# Tuning a nanobody against a YgiT-type zinc finger protein

The surface covered by this nanobody lies across the strands of a YgiT-type zinc finger protein from a Chloroflexota bacterium. Proline, methionine and phenylalanine side chains form a largely nonpolar patch, bordered by aspartates and a loop near the N terminus.

Target sequence: MMDVEHQPPAVCPRCRCTVRPAMVRTDIWANDHLYIVEDVPAFICDGCLEQFYDDDVTDALRRLNEDGFLSIVPCREILVPVYSLAGEVQRARSSR

Starting nanobody sequence: EVQLVESGGGLVQAGGSLRLSCVASGITVSKGMLAWYRQPPGNERDWVATIWKKRILYADSVKGRFTVSRDNAKNTLYLQMNSLEPEDTATYYCWDYFNKIWGQGTLVTVSS

Predicted starting complex, target first:
Amino acid sequence: MMDVEHQPPAVCPRCRCTVRPAMVRTDIWANDHLYIVEDVPAFICDGCLEQFYDDDVTDALRRLNEDGFLSIVPCREILVPVYSLAGEVQRARSSR
Amino acid sequence: EVQLVESGGGLVQAGGSLRLSCVASGITVSKGMLAWYRQPPGNERDWVATIWKKRILYADSVKGRFTVSRDNAKNTLYLQMNSLEPEDTATYYCWDYFNKIWGQGTLVTVSS
């Protein structure tokens, strides 16, 4: 068994593009609320933009999610409109 | 208090080499997510390289010419710049992602 700690891949397993260190943003749904988390250290794929986290980062995000983000103060809030697709699928079919 | 202090800049002819240093205090370089950026005269800051954990990645424009390393005993991040071109002329900055701190920069001028 290899003696390497669990680490993000150096090359994206999906698209084989280079994976680069970056500070990224991610969104988390918890308890019918949307939380946006910035300043997340990650490795991001140049090709498909998939984000890969070290175990330390994953653990930090998990702890915030489990606490419903009550342990930290948001740096800002934004209004996010929510739309329903109800009737829109039916409208396309019934409009003929 | 976190501080980053760059040094080693100067005037060098094209094809030459320089080694930049970023001495850190208030953080441990081996545990940080740190980068080199550069700002050419009259332009925005451009990413050069990032080191985090055991991975180092470089901008395409510097791959093969620039090398990042650390000296943990001196708590210092280095940028070894070889085969310098006039387009490498810039003020070079050290950046700490976790604390969002820039160094004051060190000027590199590459003459043709």
């Amino acid at each position: 068994m290899m003696d390497v700690e669990h680490q993000p891949p150096a090359v994206c397993p999906r698209c084989r593009c280079t994976v680069r260190p970056a500070m990224v943003r991610t969104d988390i749904w918890a308890n019918d609320h949307l939380y946006i988390v910035e300043d997340v250290p990650a490795f991001i794929c140049d090709g498909c933009l998939e984000q890969f986290y070290d175990d330390d980062v994953t653990d930090a995000l998990r702890r915030l999610n489990e606490d419903g983000f009550l342990s930290i103060v948001p740096c800002r809030e934004i209004l996010v409109p929510v739309y329903s697709l109800a009737g829109e699928v039916q409208r396309a079919r019934s409009s003929r | 208090e976190v501080q980053l202090v760059e040094s080693g800049g100067g005037l060098v002819q094209a094809g030459g080499s320089l080694r930049l240093s970023c001495v850190a205090s208030g953080i441990t370089v081996s545990k940080g997510m740190l980068a080199w950026y550069r700002q050419p005269p009259g332009n925005e800051r451009d990413w050069v390289a990032t080191i985090w954990k055991k991975r180092i990645l470089y901008a395409d424009s510097v791959k093969g010419r620039f090398t990042v390393s650390r000296d943990n005993a001196k708590n210092t991040l280095y940028l070894q710049m070889n085969s310098l071109e006039p387009e490498d002329t810039a003020t070079y900055y050290c950046w700490d992602y976790f604390n969002k701190i820039w160094g004051q920069g060190t000027l590199v001028t590459v003459s043709s």

All structures and outcomes here are computed predictions, plausible but never measured. Residues are numbered sequentially along each chain, without an antibody numbering scheme.

At the start, the binder's Met33 in CDR1 lies against the target's strands. CDR2 reaches from the target's N-terminal loop to its Asp54 and Asp56, while CDR3 meets target Met23, Asp39 and Pro41. Each variant is made from, and compared with, the best design so far, called the parent sequence.

## 1. Lys53→Asp

Relative to the parent sequence, Lys53→Asp is predicted to be detrimental to binding. The binder's lysine, in CDR2, forms salt bridges with target Asp54 and Asp56, and the variant has no reliable pose. Reversing the charge probably turns attraction into repulsion, so lysine stays.

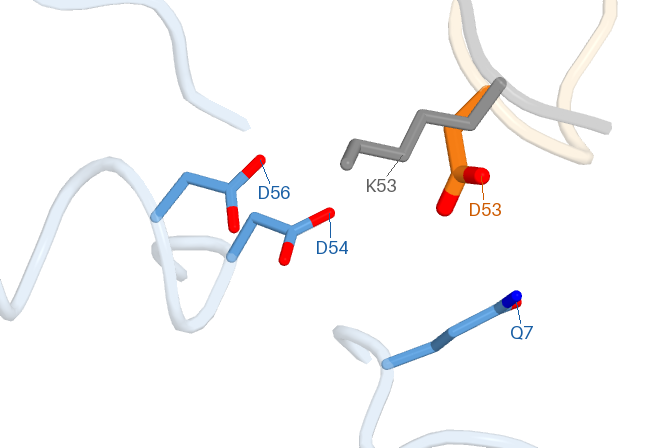
Lys53→Asp overlaid on the parent's pose, with the old side chain gray, the new one orange, and target Gln7, Asp54 and Asp56 blue. Here and below, any dashes link polar atoms that lie close in one sampled model; only those that persist from model to model count as bonds in the text.

## 2. Met33→Phe and Trp52→Ile

Following Met33→Phe and Trp52→Ile, the nanobody is expected to bind less tightly. Binder Met33 rests on target Pro21, Ala22 and Pro41, while binder Trp52 spans target Pro41, Phe43, Asp54 and Val57. The variant cannot be placed confidently and is dropped. A rigid ring may fit poorly at 33, or isoleucine may cover too little at 52.

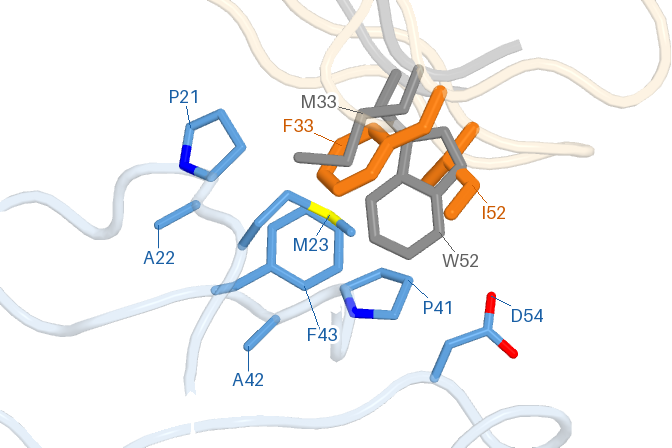
Met33→Phe and Trp52→Ile near target Pro21, Pro41, Phe43 and Asp54.

## 3. Arg55→Tyr and Leu57→Ser

Versus the parent sequence, the variant with Arg55→Tyr and Leu57→Ser is predicted to be about as good a binder. In CDR2, Arg55 hydrogen-bonds to the backbone of target Pro8 and Pro9 and touches Ala10 and Phe43. Tyrosine instead lies against target Pro8 and Phe43, and serine keeps leucine's contacts with target Arg20 and Pro21. New packing may offset the lost hydrogen bonds. Neither substitution is kept.

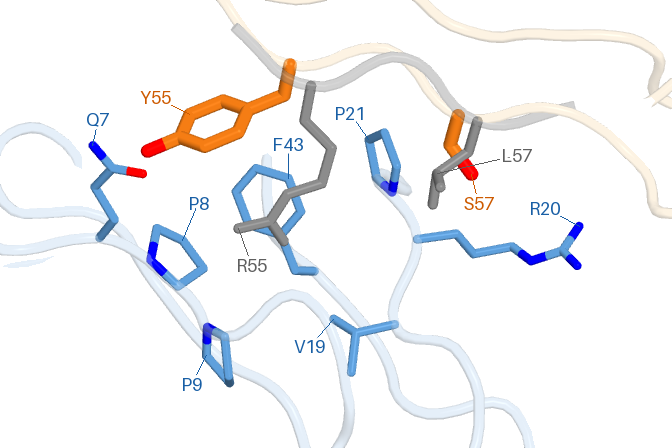
Arg55→Tyr and Leu57→Ser with target Pro8, Pro9, Arg20, Pro21 and Phe43.

## 4. Lys100→Gly

If Lys100→Gly is made, the nanobody is predicted to bind worse. This CDR3 lysine forms a salt bridge with target Asp39, and without it the pose is uncertain. Glycine removes the charge and may also loosen the loop, so lysine is retained.

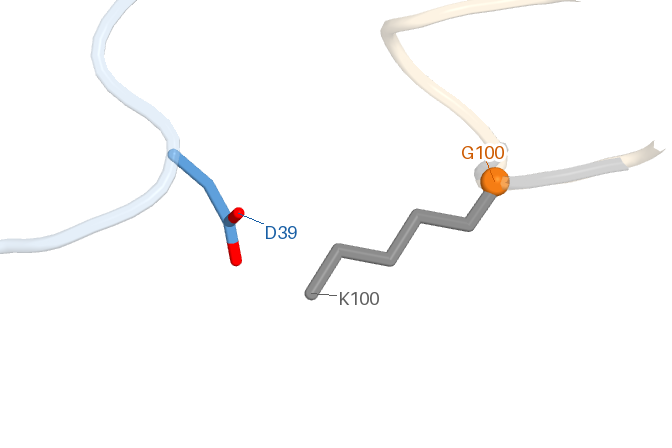
Lys100→Gly overlaid on the parent's pose beside target Asp39.

## 5. Phe98→Trp and Lys100→Ala

If the binder is edited by Phe98→Trp and Lys100→Ala, it is expected to bind less strongly. These CDR3 residues normally meet target Pro41 and Asp39, respectively. No dependable pose emerges, and the pair is discarded. Losing the salt bridge again could be explanation enough, which leaves the effect of the larger ring unknown.

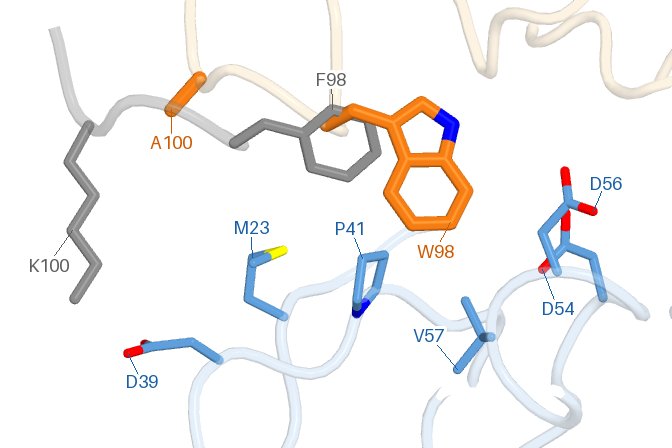
Phe98→Trp and Lys100→Ala near target Asp39, Pro41 and Asp54.

## 6. Met33→Gln

A quick look at Met33→Gln suggests that it hurts predicted binding. Glutamine is about as long as methionine, but its amide is polar, and the variant's placement is unclear. Target Pro21, Ala22 and Pro41 probably offer little to repay burying an amide. The binder keeps Met33.

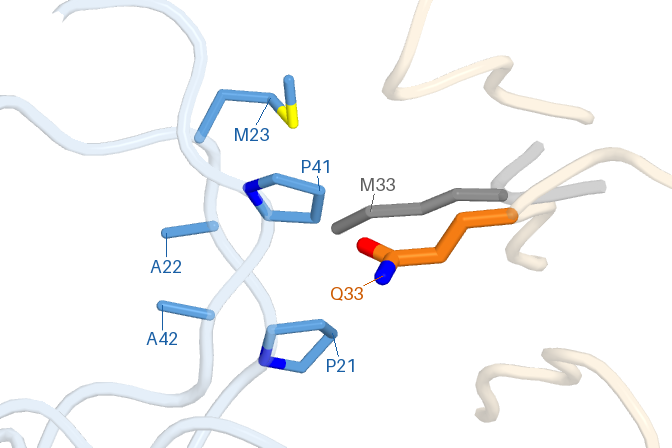
Met33→Gln with target Pro21, Ala22 and Pro41.

## 7. Tyr58→Lys and Tyr97→Asp

Together, Tyr58→Lys and Tyr97→Asp are predicted to harm binding relative to the parent sequence. Binder Tyr58 only grazes target Arg20, whereas Tyr97 in CDR3 leans on target Met23. The variant lacks a trustworthy pose and is set aside. A carboxylate seems a poor partner for methionine, though either substitution could be responsible.

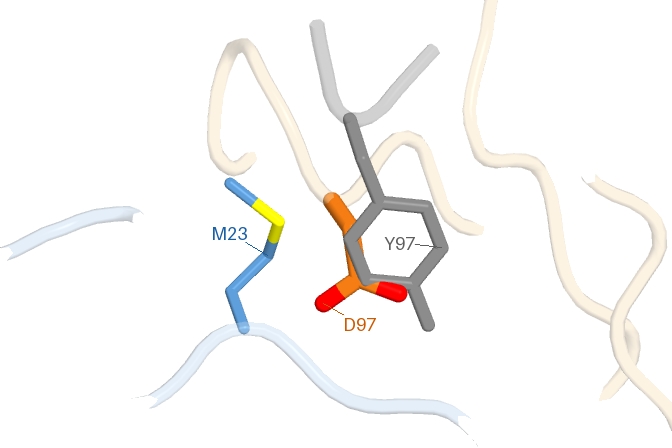
Tyr97→Asp beside target Met23.

## 8. Met33→Phe and Phe98→Asp

Following Met33→Phe and Phe98→Asp, the modelled binding is less tight. Both original binder residues touch target Pro41, and the new contacts cannot be assigned. Trading an aromatic ring for a charge while adding bulk at 33 may spoil the nonpolar cover over that proline. The parent sequence stands.

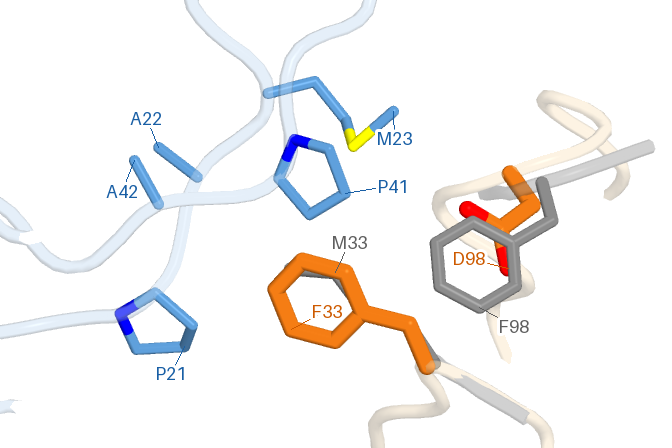
Met33→Phe and Phe98→Asp around target Pro21, Met23 and Pro41.

## 9. Thr50→Leu and Phe98→Val

Versus the parent sequence, the variant with Thr50→Leu and Phe98→Val is predicted to be the weaker binder. Binder Thr50 sits on target Pro21, and binder Phe98 on target Pro41. Leucine may crowd the first proline, or valine may fall short of the second, but the pose is too uncertain to tell. Neither is adopted.

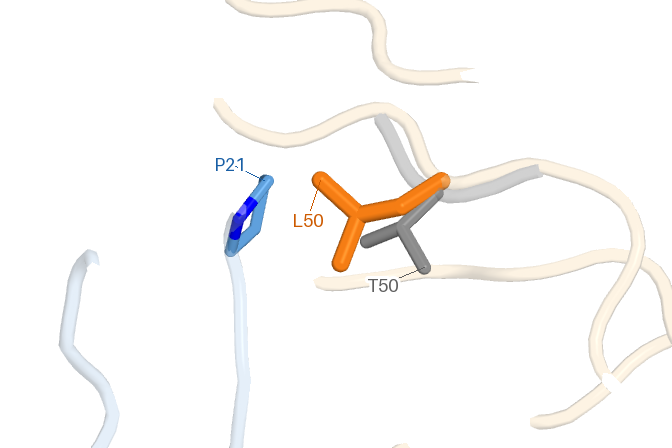
Thr50→Leu overlaid on the parent's pose at target Pro21.

## 10. Thr50→Lys and Leu57→Val

If Thr50→Lys and Leu57→Val are made, binding is expected to worsen. Both original CDR2 residues contact target Pro21, and the leucine also meets target Arg20. The variant finds no convincing placement and is dropped. A long, positive side chain near that arginine could be unfavorable, as could valine's shorter reach.

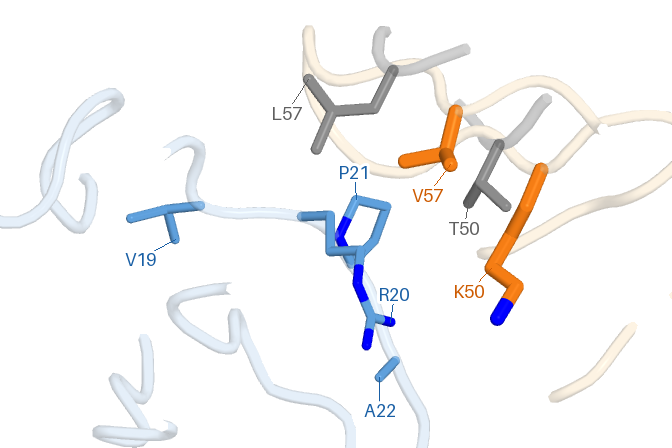
Thr50→Lys and Leu57→Val near target Val19, Arg20 and Pro21.

## 11. Met33→Pro and Lys100→Ala

Edited by Met33→Pro and Lys100→Ala, the nanobody is predicted to bind less strongly. The pair removes both the methionine lying on the target's prolines and the charge paired with target Asp39. Proline might also distort the binder's backbone. With the pose unresolved, these costs remain inferences, and the parent sequence is unchanged.

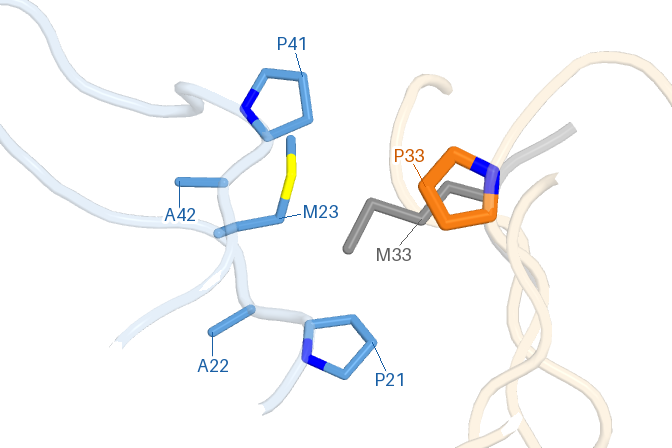
Met33→Pro overlaid on the parent's pose near target Pro21, Ala22 and Pro41.

## 12. Lys53→Arg and Tyr58→Asn

At a glance, Lys53→Arg with Tyr58→Asn seems to hurt computed binding. Arginine preserves the positive charge facing target Asp54 and Asp56, and asparagine replaces a ring that only brushes target Arg20. Even so, no reliable complex results, and both are rejected. Side-chain shape may matter at binder position 53, or Tyr58 may help support CDR2.

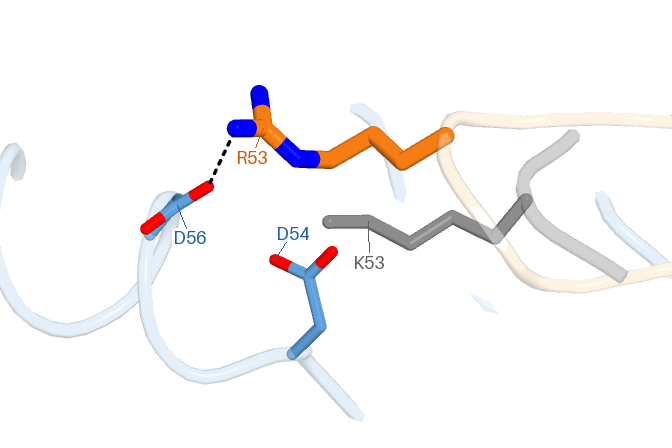
Lys53→Arg with target Asp54 and Asp56.

## 13. Tyr97→Gln

Relative to the parent sequence, Tyr97→Gln is expected to be detrimental to binding. This time the binder's ring on target Met23 is replaced alone, and the pose again becomes doubtful. Aromatic rings pack well against methionine, which may explain why neither glutamine here nor aspartate earlier appears to stand in for it. Tyrosine stays.

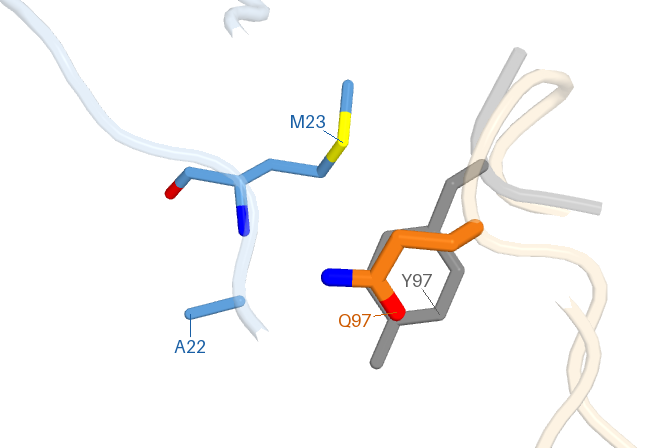
Tyr97→Gln beside target Ala22 and Met23.

## 14. Arg55→Leu and Phe98→Tyr

Following Arg55→Leu and Phe98→Tyr, the nanobody is predicted to bind more tightly. Leucine gives up arginine's backbone hydrogen bonds and nestles against target Pro8, Ala10 and Phe43. Tyrosine keeps the contact with target Pro41, reaches Val57 and hydrogen-bonds to Asp54.

The pose also shifts. Binder Met33 gains target Phe43, binder Trp52 leaves target Pro41 and Val57 for Gln7 and Pro8, and framework Trp47 loses target Arg20. Nonpolar packing at 55 and the added hydroxyl at 98 may both contribute, and both substitutions enter the parent sequence.

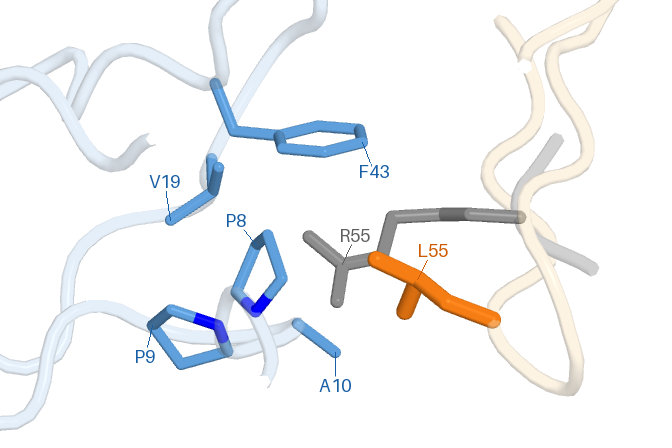
Arg55→Leu among target Pro8, Pro9, Ala10 and Phe43.

## 15. Trp52→His and Leu55→Val

Versus the updated parent sequence, the variant with Trp52→His and Leu55→Val is computed to be the stronger binder. Histidine preserves a hydrogen bond that tryptophan now makes to target Asp54, and trades target Gln7 and Pro8 for Phe43. Valine keeps target Ala10 and exchanges Pro8 and Phe43 for Gln7, which binder Lys53 also reaches. Smaller side chains may let CDR2 settle against the target's N-terminal loop. Both are carried forward.

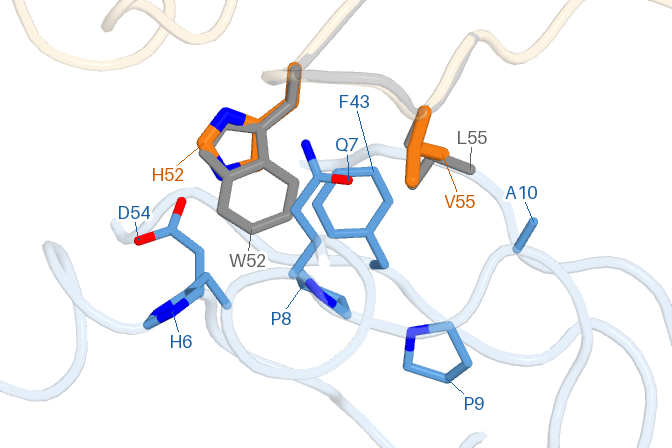
Trp52→His and Leu55→Val with target Gln7, Pro8, Ala10, Phe43 and Asp54.

## 16. Val55→Asn and Trp95→Met

If Val55→Asn and Trp95→Met are made, the nanobody is expected to bind about equally well. Valine's packing against target Gln7 and Ala10 gives way to a glancing contact with Pro8. In CDR3, methionine scarcely reaches target Met23, where tryptophan rests in the parent. Binder Lys100 picks up Met23, but the contacts do not fully explain the even result. The pair is not kept.

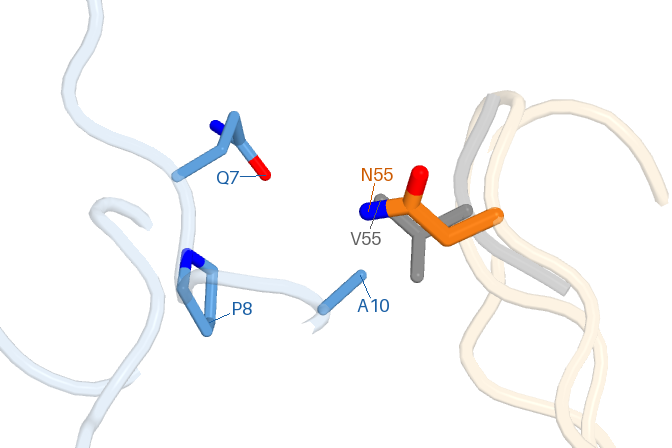
Val55→Asn near target Gln7, Pro8 and Ala10.

## 17. Leu57→Phe and Tyr98→Arg

If the binder is edited by Leu57→Phe and Tyr98→Arg, it is predicted to bind far less strongly. Binder Leu57 now fits among target Ala10, Val19 and Phe43, while binder Tyr98 covers target Pro41 and hydrogen-bonds to Asp54. The variant has no credible pose and is discarded. Phenylalanine may be too bulky, and arginine may replace a ring poorly despite the nearby acid.

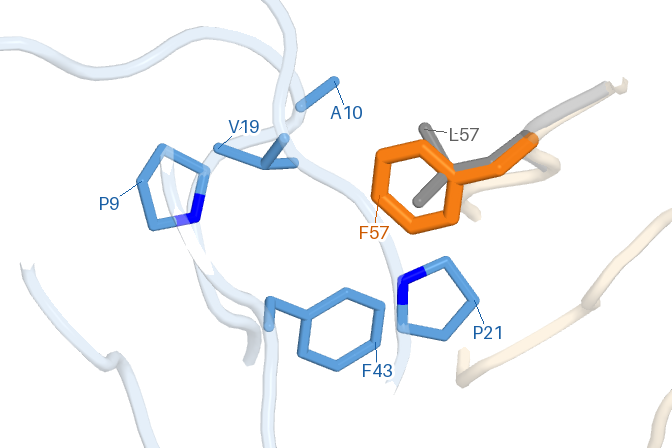
Leu57→Phe overlaid on the parent's pose among target Ala10, Val19 and Phe43.

## 18. His52→Leu

A quick look at His52→Leu suggests that it helps predicted binding. Leucine keeps contact with target Phe43 and Asp54 and adds Pro8. Target Asp54 loses its hydrogen bonds from binder positions 52 and 98 but gains a salt bridge with binder Lys53. Binder Val55 also reaches target Phe43, and binder Lys100 meets target Met23. Better nonpolar packing and the charge pair probably outweigh the lost bonds. Leucine joins the parent sequence.

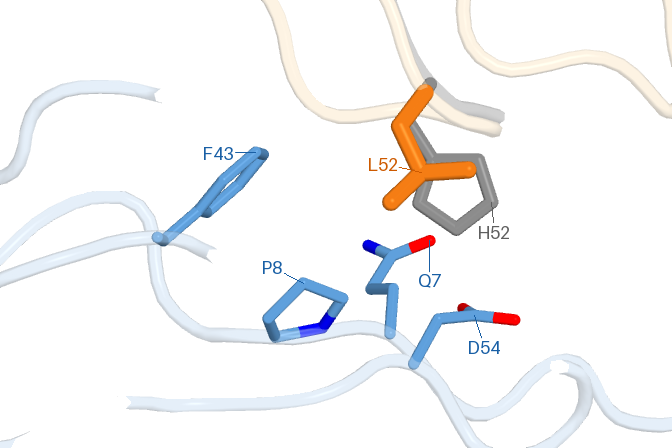
His52→Leu with target Gln7, Pro8, Phe43 and Asp54.

## 19. Val55→Ile and Leu57→Phe

Relative to the parent sequence, Val55→Ile with Leu57→Phe is predicted to be highly detrimental to binding. Isoleucine holds target Gln7 but loses Ala10 and Phe43. Phenylalanine keeps target Ala10 and Phe43 but swaps Val19 and Arg20 for Pro21.

Binder Lys53 gains a salt bridge with target Asp56, yet loses its hydrogen bond to the target's His6 backbone. The backbone hydrogen bond between binder Lys54 and target Gln7 also disappears. The added bulk may lever CDR2 away from that loop, and neither substitution is retained.

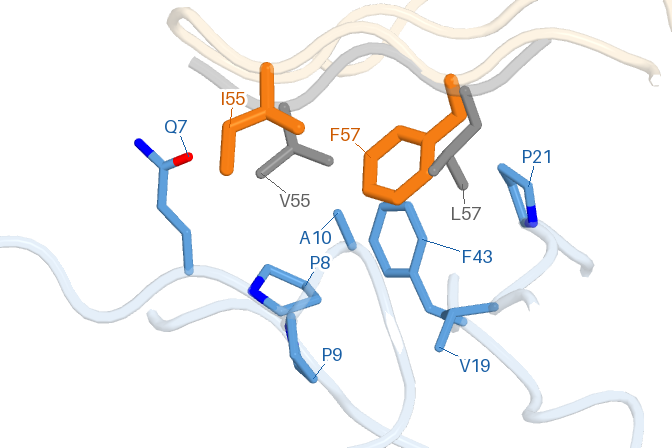
Val55→Ile and Leu57→Phe near target Gln7, Ala10, Val19, Pro21 and Phe43.

## What this target wants from a binder

The best design is variant 18, which carries Trp52→Leu, Arg55→Val and Phe98→Tyr and is predicted to bind far better than the starting nanobody.

Final sequence: EVQLVESGGGLVQAGGSLRLSCVASGITVSKGMLAWYRQPPGNERDWVATILKKVILYADSVKGRFTVSRDNAKNTLYLQMNSLEPEDTATYYCWDYYNKIWGQGTLVTVSS

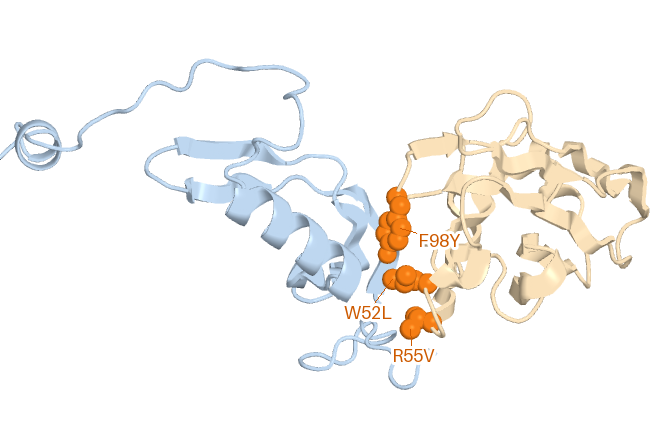
The final complex, with the target pale blue, the binder pale orange and the side chains that differ from the start as orange spheres.

The predictions favor compact, nonpolar CDR2 side chains around target Phe43: leucine at binder position 52, valine at 55 and leucine at 57. Position 55 accepts varied chemistry in paired substitutions. Extra bulk at 57 looks risky, since both variants with phenylalanine there fare far worse, although neither tests it alone.

Over target Pro21, Met23 and Pro41, the predictions favor binder Met33, a small residue such as Thr50, and aromatic rings at 97 and 98. Single substitutions argue against glutamine at 33 or 97, while the evidence for 50 and 98 comes only from pairs.

At the acidic edges, the predictions favor binder Lys53 facing target Asp54 and binder Lys100 facing target Asp39. They disfavor reversing or removing those charges, making the central patch polar, and crowding CDR2 where it meets the target's N-terminal loop.